# Designing a nanobody against a toxin-antitoxin translational repressor

The target is the cytotoxic translational repressor of a toxin-antitoxin stability system from Methanomicrobiales.

Target sequence, possibly one domain of the protein: MPYTVIWTEKALKNLKKLPRETAARIVAAVERTRANPLDHLHPLRGSPYFKLRVGNYRVILDLRKKAMIVYVIKVGKRENVYDRI

Starting nanobody, numbered sequentially along its chain: QVQLQESGGGLVQAGGSLRLSCAASGTTSGVLYWGWYRQAPGKEREFVATILINDLTVYADSVKGRFTISRDNAKNTVYLQMNSLKPEDTAVYYCAVQLASDPARAYWGQGTQVTVSS

Computed backbone of the complex, before any changes:
Amino acid sequence: MPYTVIWTEKALKNLKKLPRETAARIVAAVERTRANPLDHLHPLRGSPYFKLRVGNYRVILDLRKKAMIVYVIKVGKRENVYDRI
Amino acid sequence: QVQLQESGGGLVQAGGSLRLSCAASGTTSGVLYWGWYRQAPGKEREFVATILINDLTVYADSVKGRFTISRDNAKNTVYLQMNSLKPEDTAVYYCAVQLASDPARAYWGQGTQVTVSS
């Protein structure tokens, strides 16, 4: 069974601020990770979180392997998405 | 208790159409996310379409232009209009919802069978 994707309120607010086409690409990219998250996600240094690259944007995710859940924590441009992780 | 009920599945010839519905009961919460997923025999469950709170819609490449997701907030229901159906669309279709009142959890329906004959 593929992972369940849960969008946090912060991540949803981040998406609402983006151009529609960009937000759609980000959601599609996250949905593609469900079957094999580790094939698509890269660990963040010094953090339990992962990242997914979508053009100039980054998605920060919390991967809970035992629960089979991927929490989408935040979305932002690469130059500032890592602030206050 | 939150429950999701899918309906609208069935047998249809290739080129035909079906409209799936999924109604959530047992909650007055707003919906953050509706999704449709499908699972064909011997394959993993795959993403089909989603609609977010701001009506952003996203589709899998395999269904773009043929399927349309929509919702009716007054009925607490999400729909999937499936047009130009192909045998490869044959699957059990599942709805899922993420509620504002319980944002750390997704709720899943039991599924509805769609069979597309050639």

All structures and binding effects described here are computed, not measured.

## Design 1: L32A

Each design is compared with the template, the best binder so far, which is initially the starting nanobody. Its Leu32, in CDR1, rests against Leu12 on a target helix. Does L32A raise predicted binding?

It doesn't; it lowers it. Ala32 only grazes Leu12, so the shorter side chain probably gives up useful hydrophobic contact.

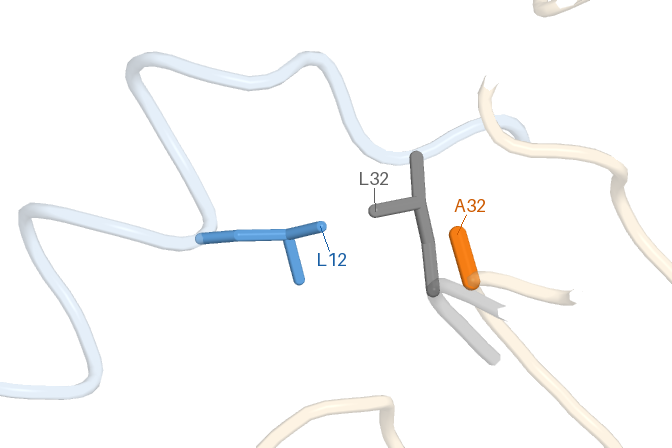
L32A beside target Leu12, with the old side chain in gray, the new one in orange and target residues in blue. Dashes in these pictures mark polar contacts in a single prediction; the text follows the consensus of the predictions, so the two can differ.

## Design 2: T50D

The binder's Thr50, in CDR2, lightly brushes target Val27. Is predicted binding lost with T50D?

Yes, it declines sharply, and the binder cannot be placed reliably on the target. A negative charge may be costly beside nonpolar Val27 and near the target's acidic Glu31.

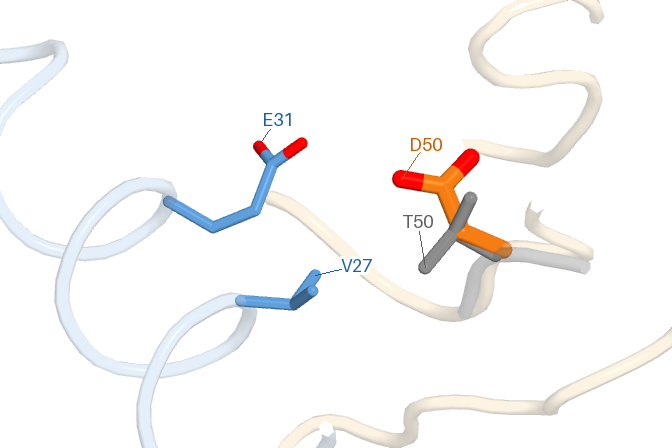
T50D laid onto the earlier design's pose, with target Val27 and Glu31.

## Design 3: Q98L

In CDR3, Gln98 lies against target Ile6 and hydrogen-bonds to the backbone of Trp7, both in a strand. How does Q98L look for binding?

Very poor; predicted binding deteriorates greatly, and no dependable pose emerges. Leucine is similar in size to glutamine, but its side chain cannot form hydrogen bonds, which likely matters along this strand.

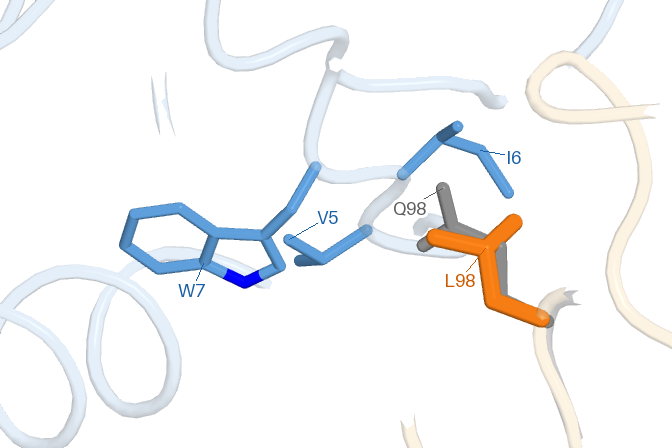
Q98L with target Val5, Ile6 and Trp7.

## Design 4: A106V

Ala106, also in CDR3, just reaches target Thr4 and Ile6. True or false: with A106V, the binder is no longer expected to bind as well as the template.

False; it is predicted to bind better. Val106 settles against Thr4, and its two extra methyl groups plausibly fill space that alanine leaves open. A106V joins the template.

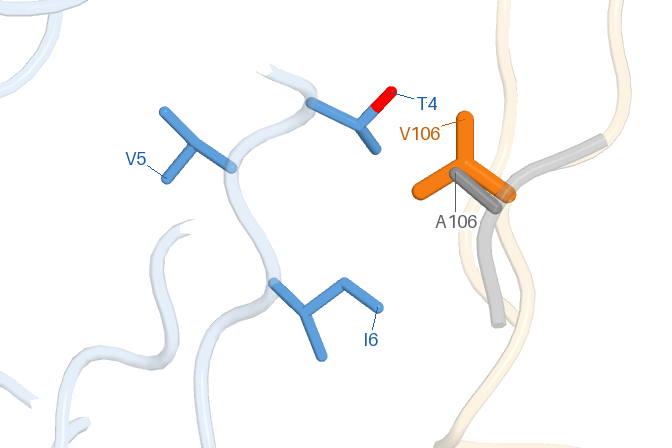
A106V with target Thr4, Val5 and Ile6.

## Design 5: L56S

The binder's Leu56, in CDR2, nestles against target Arg20, Ala23 and Ala24. Can you say whether L56S raises predicted binding?

It doesn't; it lowers it greatly, leaving the binder's position uncertain. Small, polar serine probably cannot cover the flat, nonpolar patch that the two alanines form on their helix.

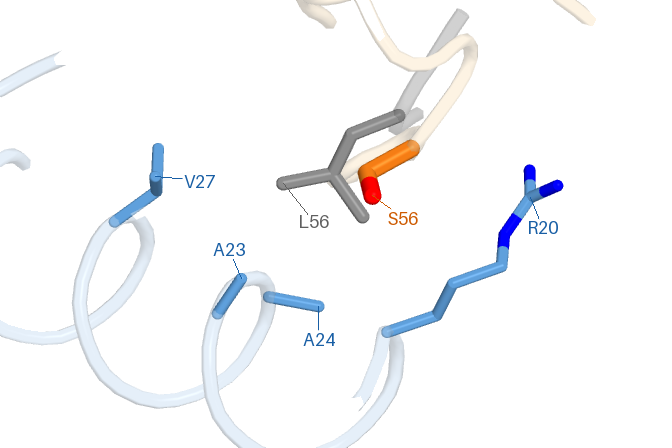
L56S with target Arg20, Ala23, Ala24 and Val27.

## Design 6: Q98W

The template's Gln98 contacts target Ile6 and hydrogen-bonds to the Trp7 backbone. Does the modelled binder lose affinity with Q98W?

Yes, predicted binding falls steeply. Trp98 still meets Ile6, but bonds to the backbone of Val5 instead. The binder's Tyr33 picks up a hydrogen bond to the Trp7 backbone, while its Tyr37 loses one to target Arg34. The bulky ring seems to disturb the wider interface, and the new bonds do not compensate.

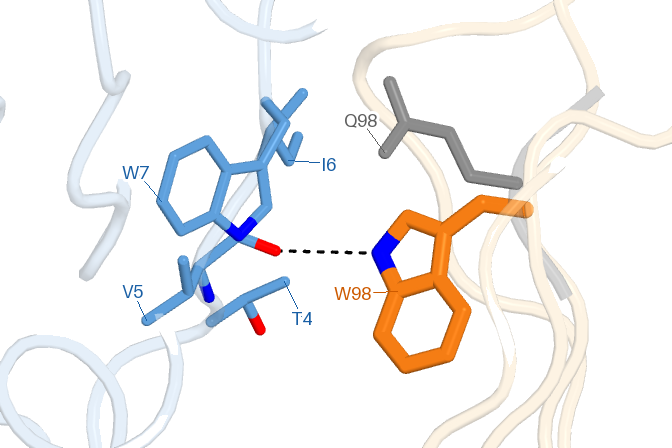
Q98W with target Thr4, Val5, Ile6 and Trp7.

## Design 7: I53V

Ile53, in CDR2, makes only glancing contact with target Lys16. How does I53V look for binding?

Unremarkable, with predicted binding about unchanged, so the template keeps Ile53. Val53 has no persistent contact with the target, which suggests that isoleucine's faint touch contributes little.

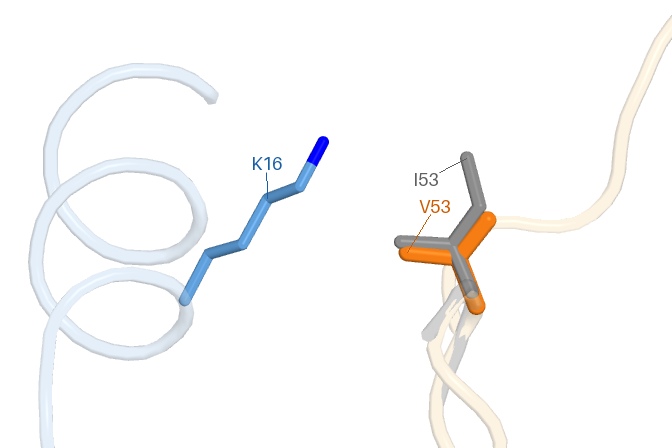
I53V with target Lys16.

## Design 8: L52F

The binder's Leu52, in CDR2, skims target Leu12 and Leu15. True or false: L52F leaves predicted binding weaker than the template's.

False; the modelled binding is better. Phe52 fits against Trp7, Leu12, Leu15 and Val27. The larger aromatic side chain apparently fills a hydrophobic hollow that leucine only borders. L52F is carried forward alongside A106V.

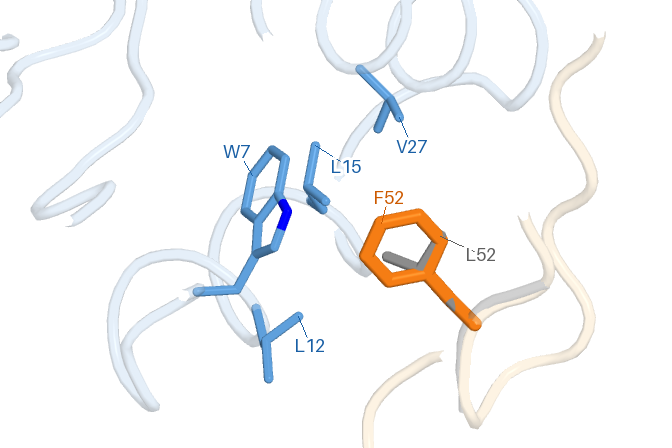
L52F with target Trp7, Leu12, Leu15 and Val27.

## Design 9: P103D

Pro103, in CDR3, has a marginal contact with target Ile6. Does P103D raise predicted binding?

It doesn't; it lowers it. Asp103 finds no lasting partner on the target. The contacts do little to explain the drop, though proline's rigid ring may help hold the loop in shape.

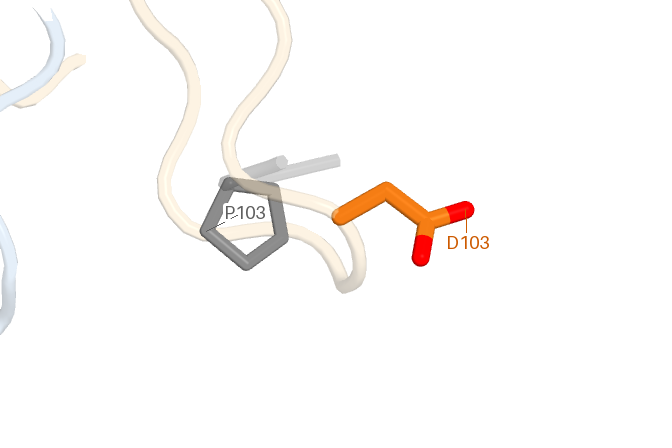
P103D with the old binder laid onto the new pose, and no target residue close enough to draw.

## Design 10: L56I

In the current template, Leu56 leans on target Ala23. Is predicted binding lost with L56I?

Yes, it declines. Ile56 contacts Ala24 instead. Isoleucine matches leucine in size and is also hydrophobic, but branches closer to the backbone. Together with the larger loss from serine, this suggests that both nonpolar character and shape matter here.

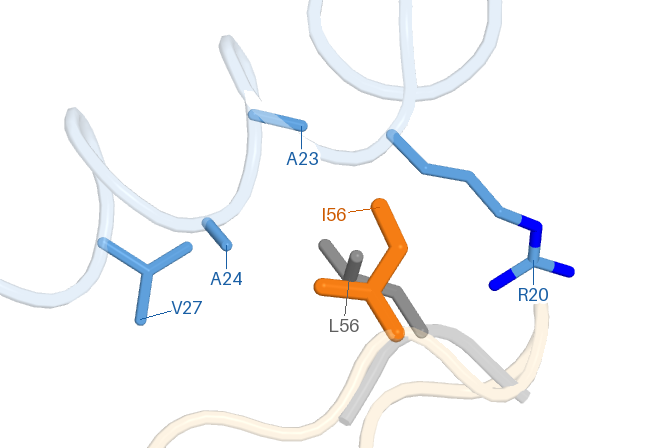
L56I with target Arg20, Ala23, Ala24 and Val27.

## Design 11: Q98L

With Phe52 and Val106 in place, the binder's Gln98 still touches target Ile6 and bonds to the Trp7 backbone. How does Q98L look for binding in this setting?

Very poor; predicted binding again deteriorates severely, with no trustworthy pose. Better packing elsewhere does not appear to make up for the missing glutamine amide.

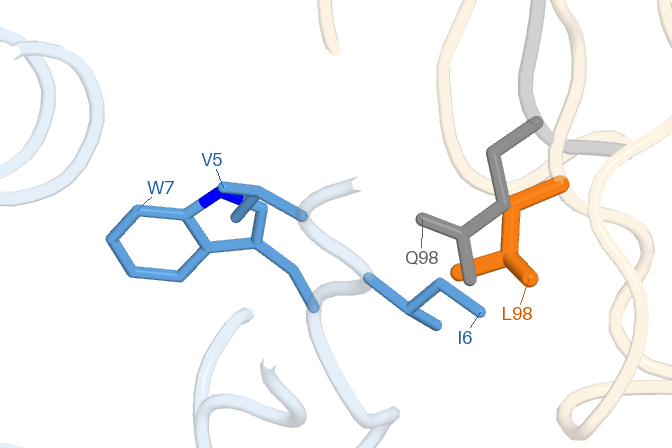
Q98L in the updated template, with target Val5, Ile6 and Trp7.

## Design 12: I53D

The template's Ile53 now makes no consistent contact with the target. True or false: with I53D, predicted binding falls below the template's.

False; it rises. Asp53 forms a salt bridge with target Lys16. Swapping one hydrophobic residue for another made little difference here, so the complementary charge is the likely source of the gain. I53D enters the template.

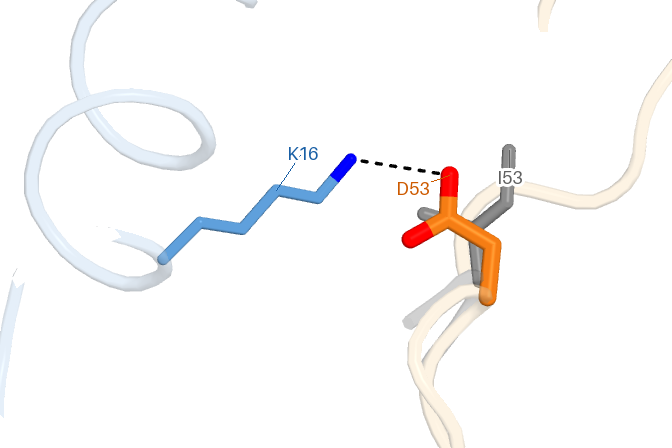
I53D with target Lys16.

## Design 13: V58G

Val58, in CDR2, sits against Ala24, Val27 and Ala28 on a target helix. Can you say whether V58G raises predicted binding?

It doesn't; it lowers it. Gly58 has no stable target contact, although the binder's Asn54 gains one with Lys16. Removing the side chain probably leaves a hydrophobic patch uncovered.

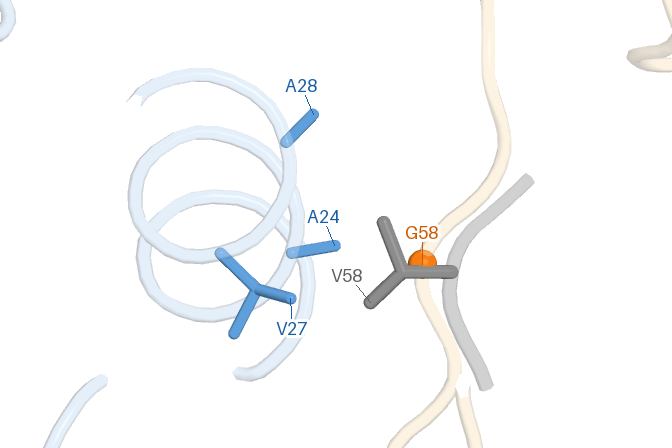
V58G with target Ala24, Val27 and Ala28.

## Design 14: Y33N

In CDR1, Tyr33 lies against target Trp7 and hydrogen-bonds to the Val5 backbone. Is predicted binding lost with Y33N?

No, it is roughly preserved, and the template stays as it is. Asn33 only brushes Trp7, the bond to Val5 disappears, and the binder's Gln98 no longer rests on Ile6. These lost contacts do not explain why the prediction holds up.

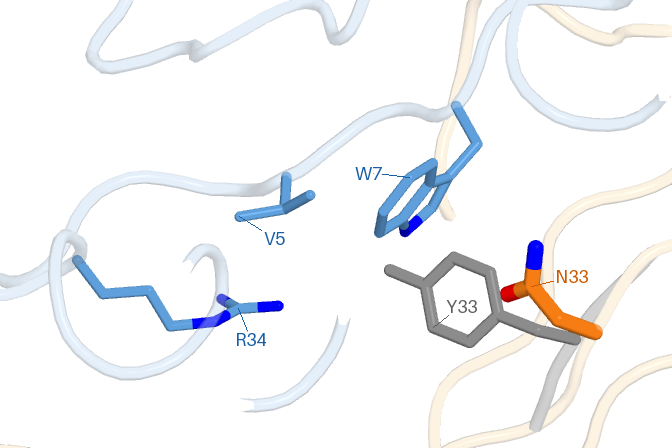
Y33N with target Val5, Trp7 and Arg34.

## Design 15: L32V

The binder's Leu32 still presses against target Leu12. How does L32V look for binding?

Unremarkable, with predicted binding essentially level, so Leu32 remains. Val32 keeps the contact with Leu12. Valine seems large enough to do this job, whereas alanine falls short.

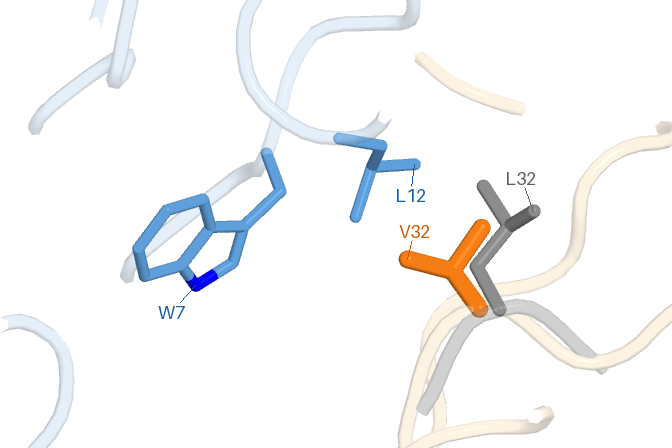
L32V with target Trp7 and Leu12.

## Design 16: Q98F

The template's Gln98 retains its contact with target Ile6 and its bond to the Trp7 backbone. True or false: with Q98F, the binder is no longer expected to bind as well as the template.

True, it is predicted to bind less well. Phe98 only grazes Val5 and Ile6. The binder's Tyr33 moves its backbone hydrogen bond from Val5 to Trp7 and gains contact with Leu12, while framework Glu44 meets target Pro2. The binder's Tyr37 loses both its bond and its packing with Glu31. The penalty is smaller than with leucine or tryptophan, but all three lack glutamine's bond to Trp7, a plausible common cause.

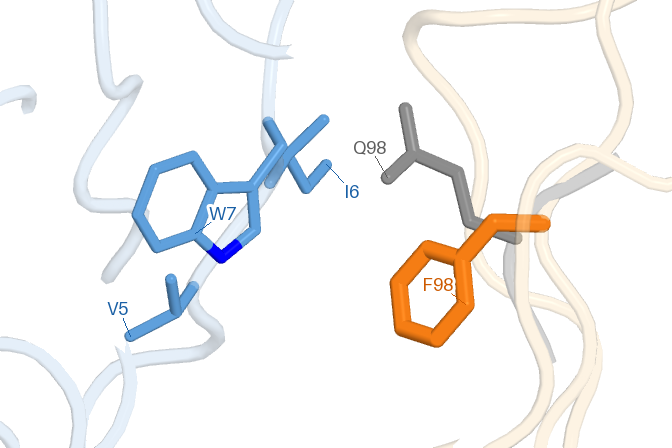
Q98F with target Val5, Ile6 and Trp7.

## The best design

Design 12 is the best overall, combining A106V, L52F and I53D. It is predicted to bind far better than the starting nanobody, and its interface is modelled with confidence.

Final sequence: QVQLQESGGGLVQAGGSLRLSCAASGTTSGVLYWGWYRQAPGKEREFVATIFDNDLTVYADSVKGRFTISRDNAKNTVYLQMNSLKPEDTAVYYCAVQLASDPARVYWGQGTQVTVSS

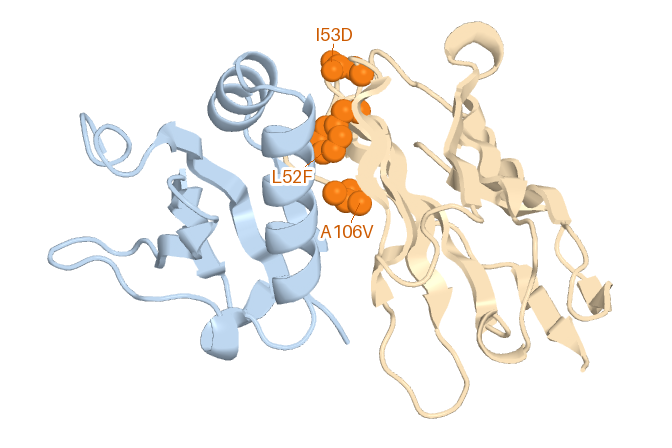
The whole final complex, with the target in pale blue, the binder in pale orange and side chains that differ from the start as orange spheres.

## What this target wants from a binder

Along the target's helices, the predictions favor well-fitted hydrophobic side chains. Phenylalanine at binder position 52 reaches Leu12, Leu15 and Val27, as well as Trp7 on the strand. Leucine at 56 covers Arg20, Ala23 and Ala24, and valine at 58 covers Ala24, Val27 and Ala28. Either leucine or valine at 32 serves against Leu12.

Polar groups are favored where they have a specific partner: glutamine at 98 for the Trp7 backbone, and aspartate at 53 for Lys16. Valine at 106 adds packing against Thr4, while position 33 tolerates tyrosine or asparagine. The binder's framework residues Tyr37, Arg45 and Phe47 also contribute contacts, as do the backbones of Asn54 and Asp55, but none of these is tested by substitution.

The predictions most strongly disfavor replacing Gln98, or placing aspartate at 50 or serine at 56. They also argue against alanine at 32, isoleucine at 56, glycine at 58 and aspartate in place of Pro103.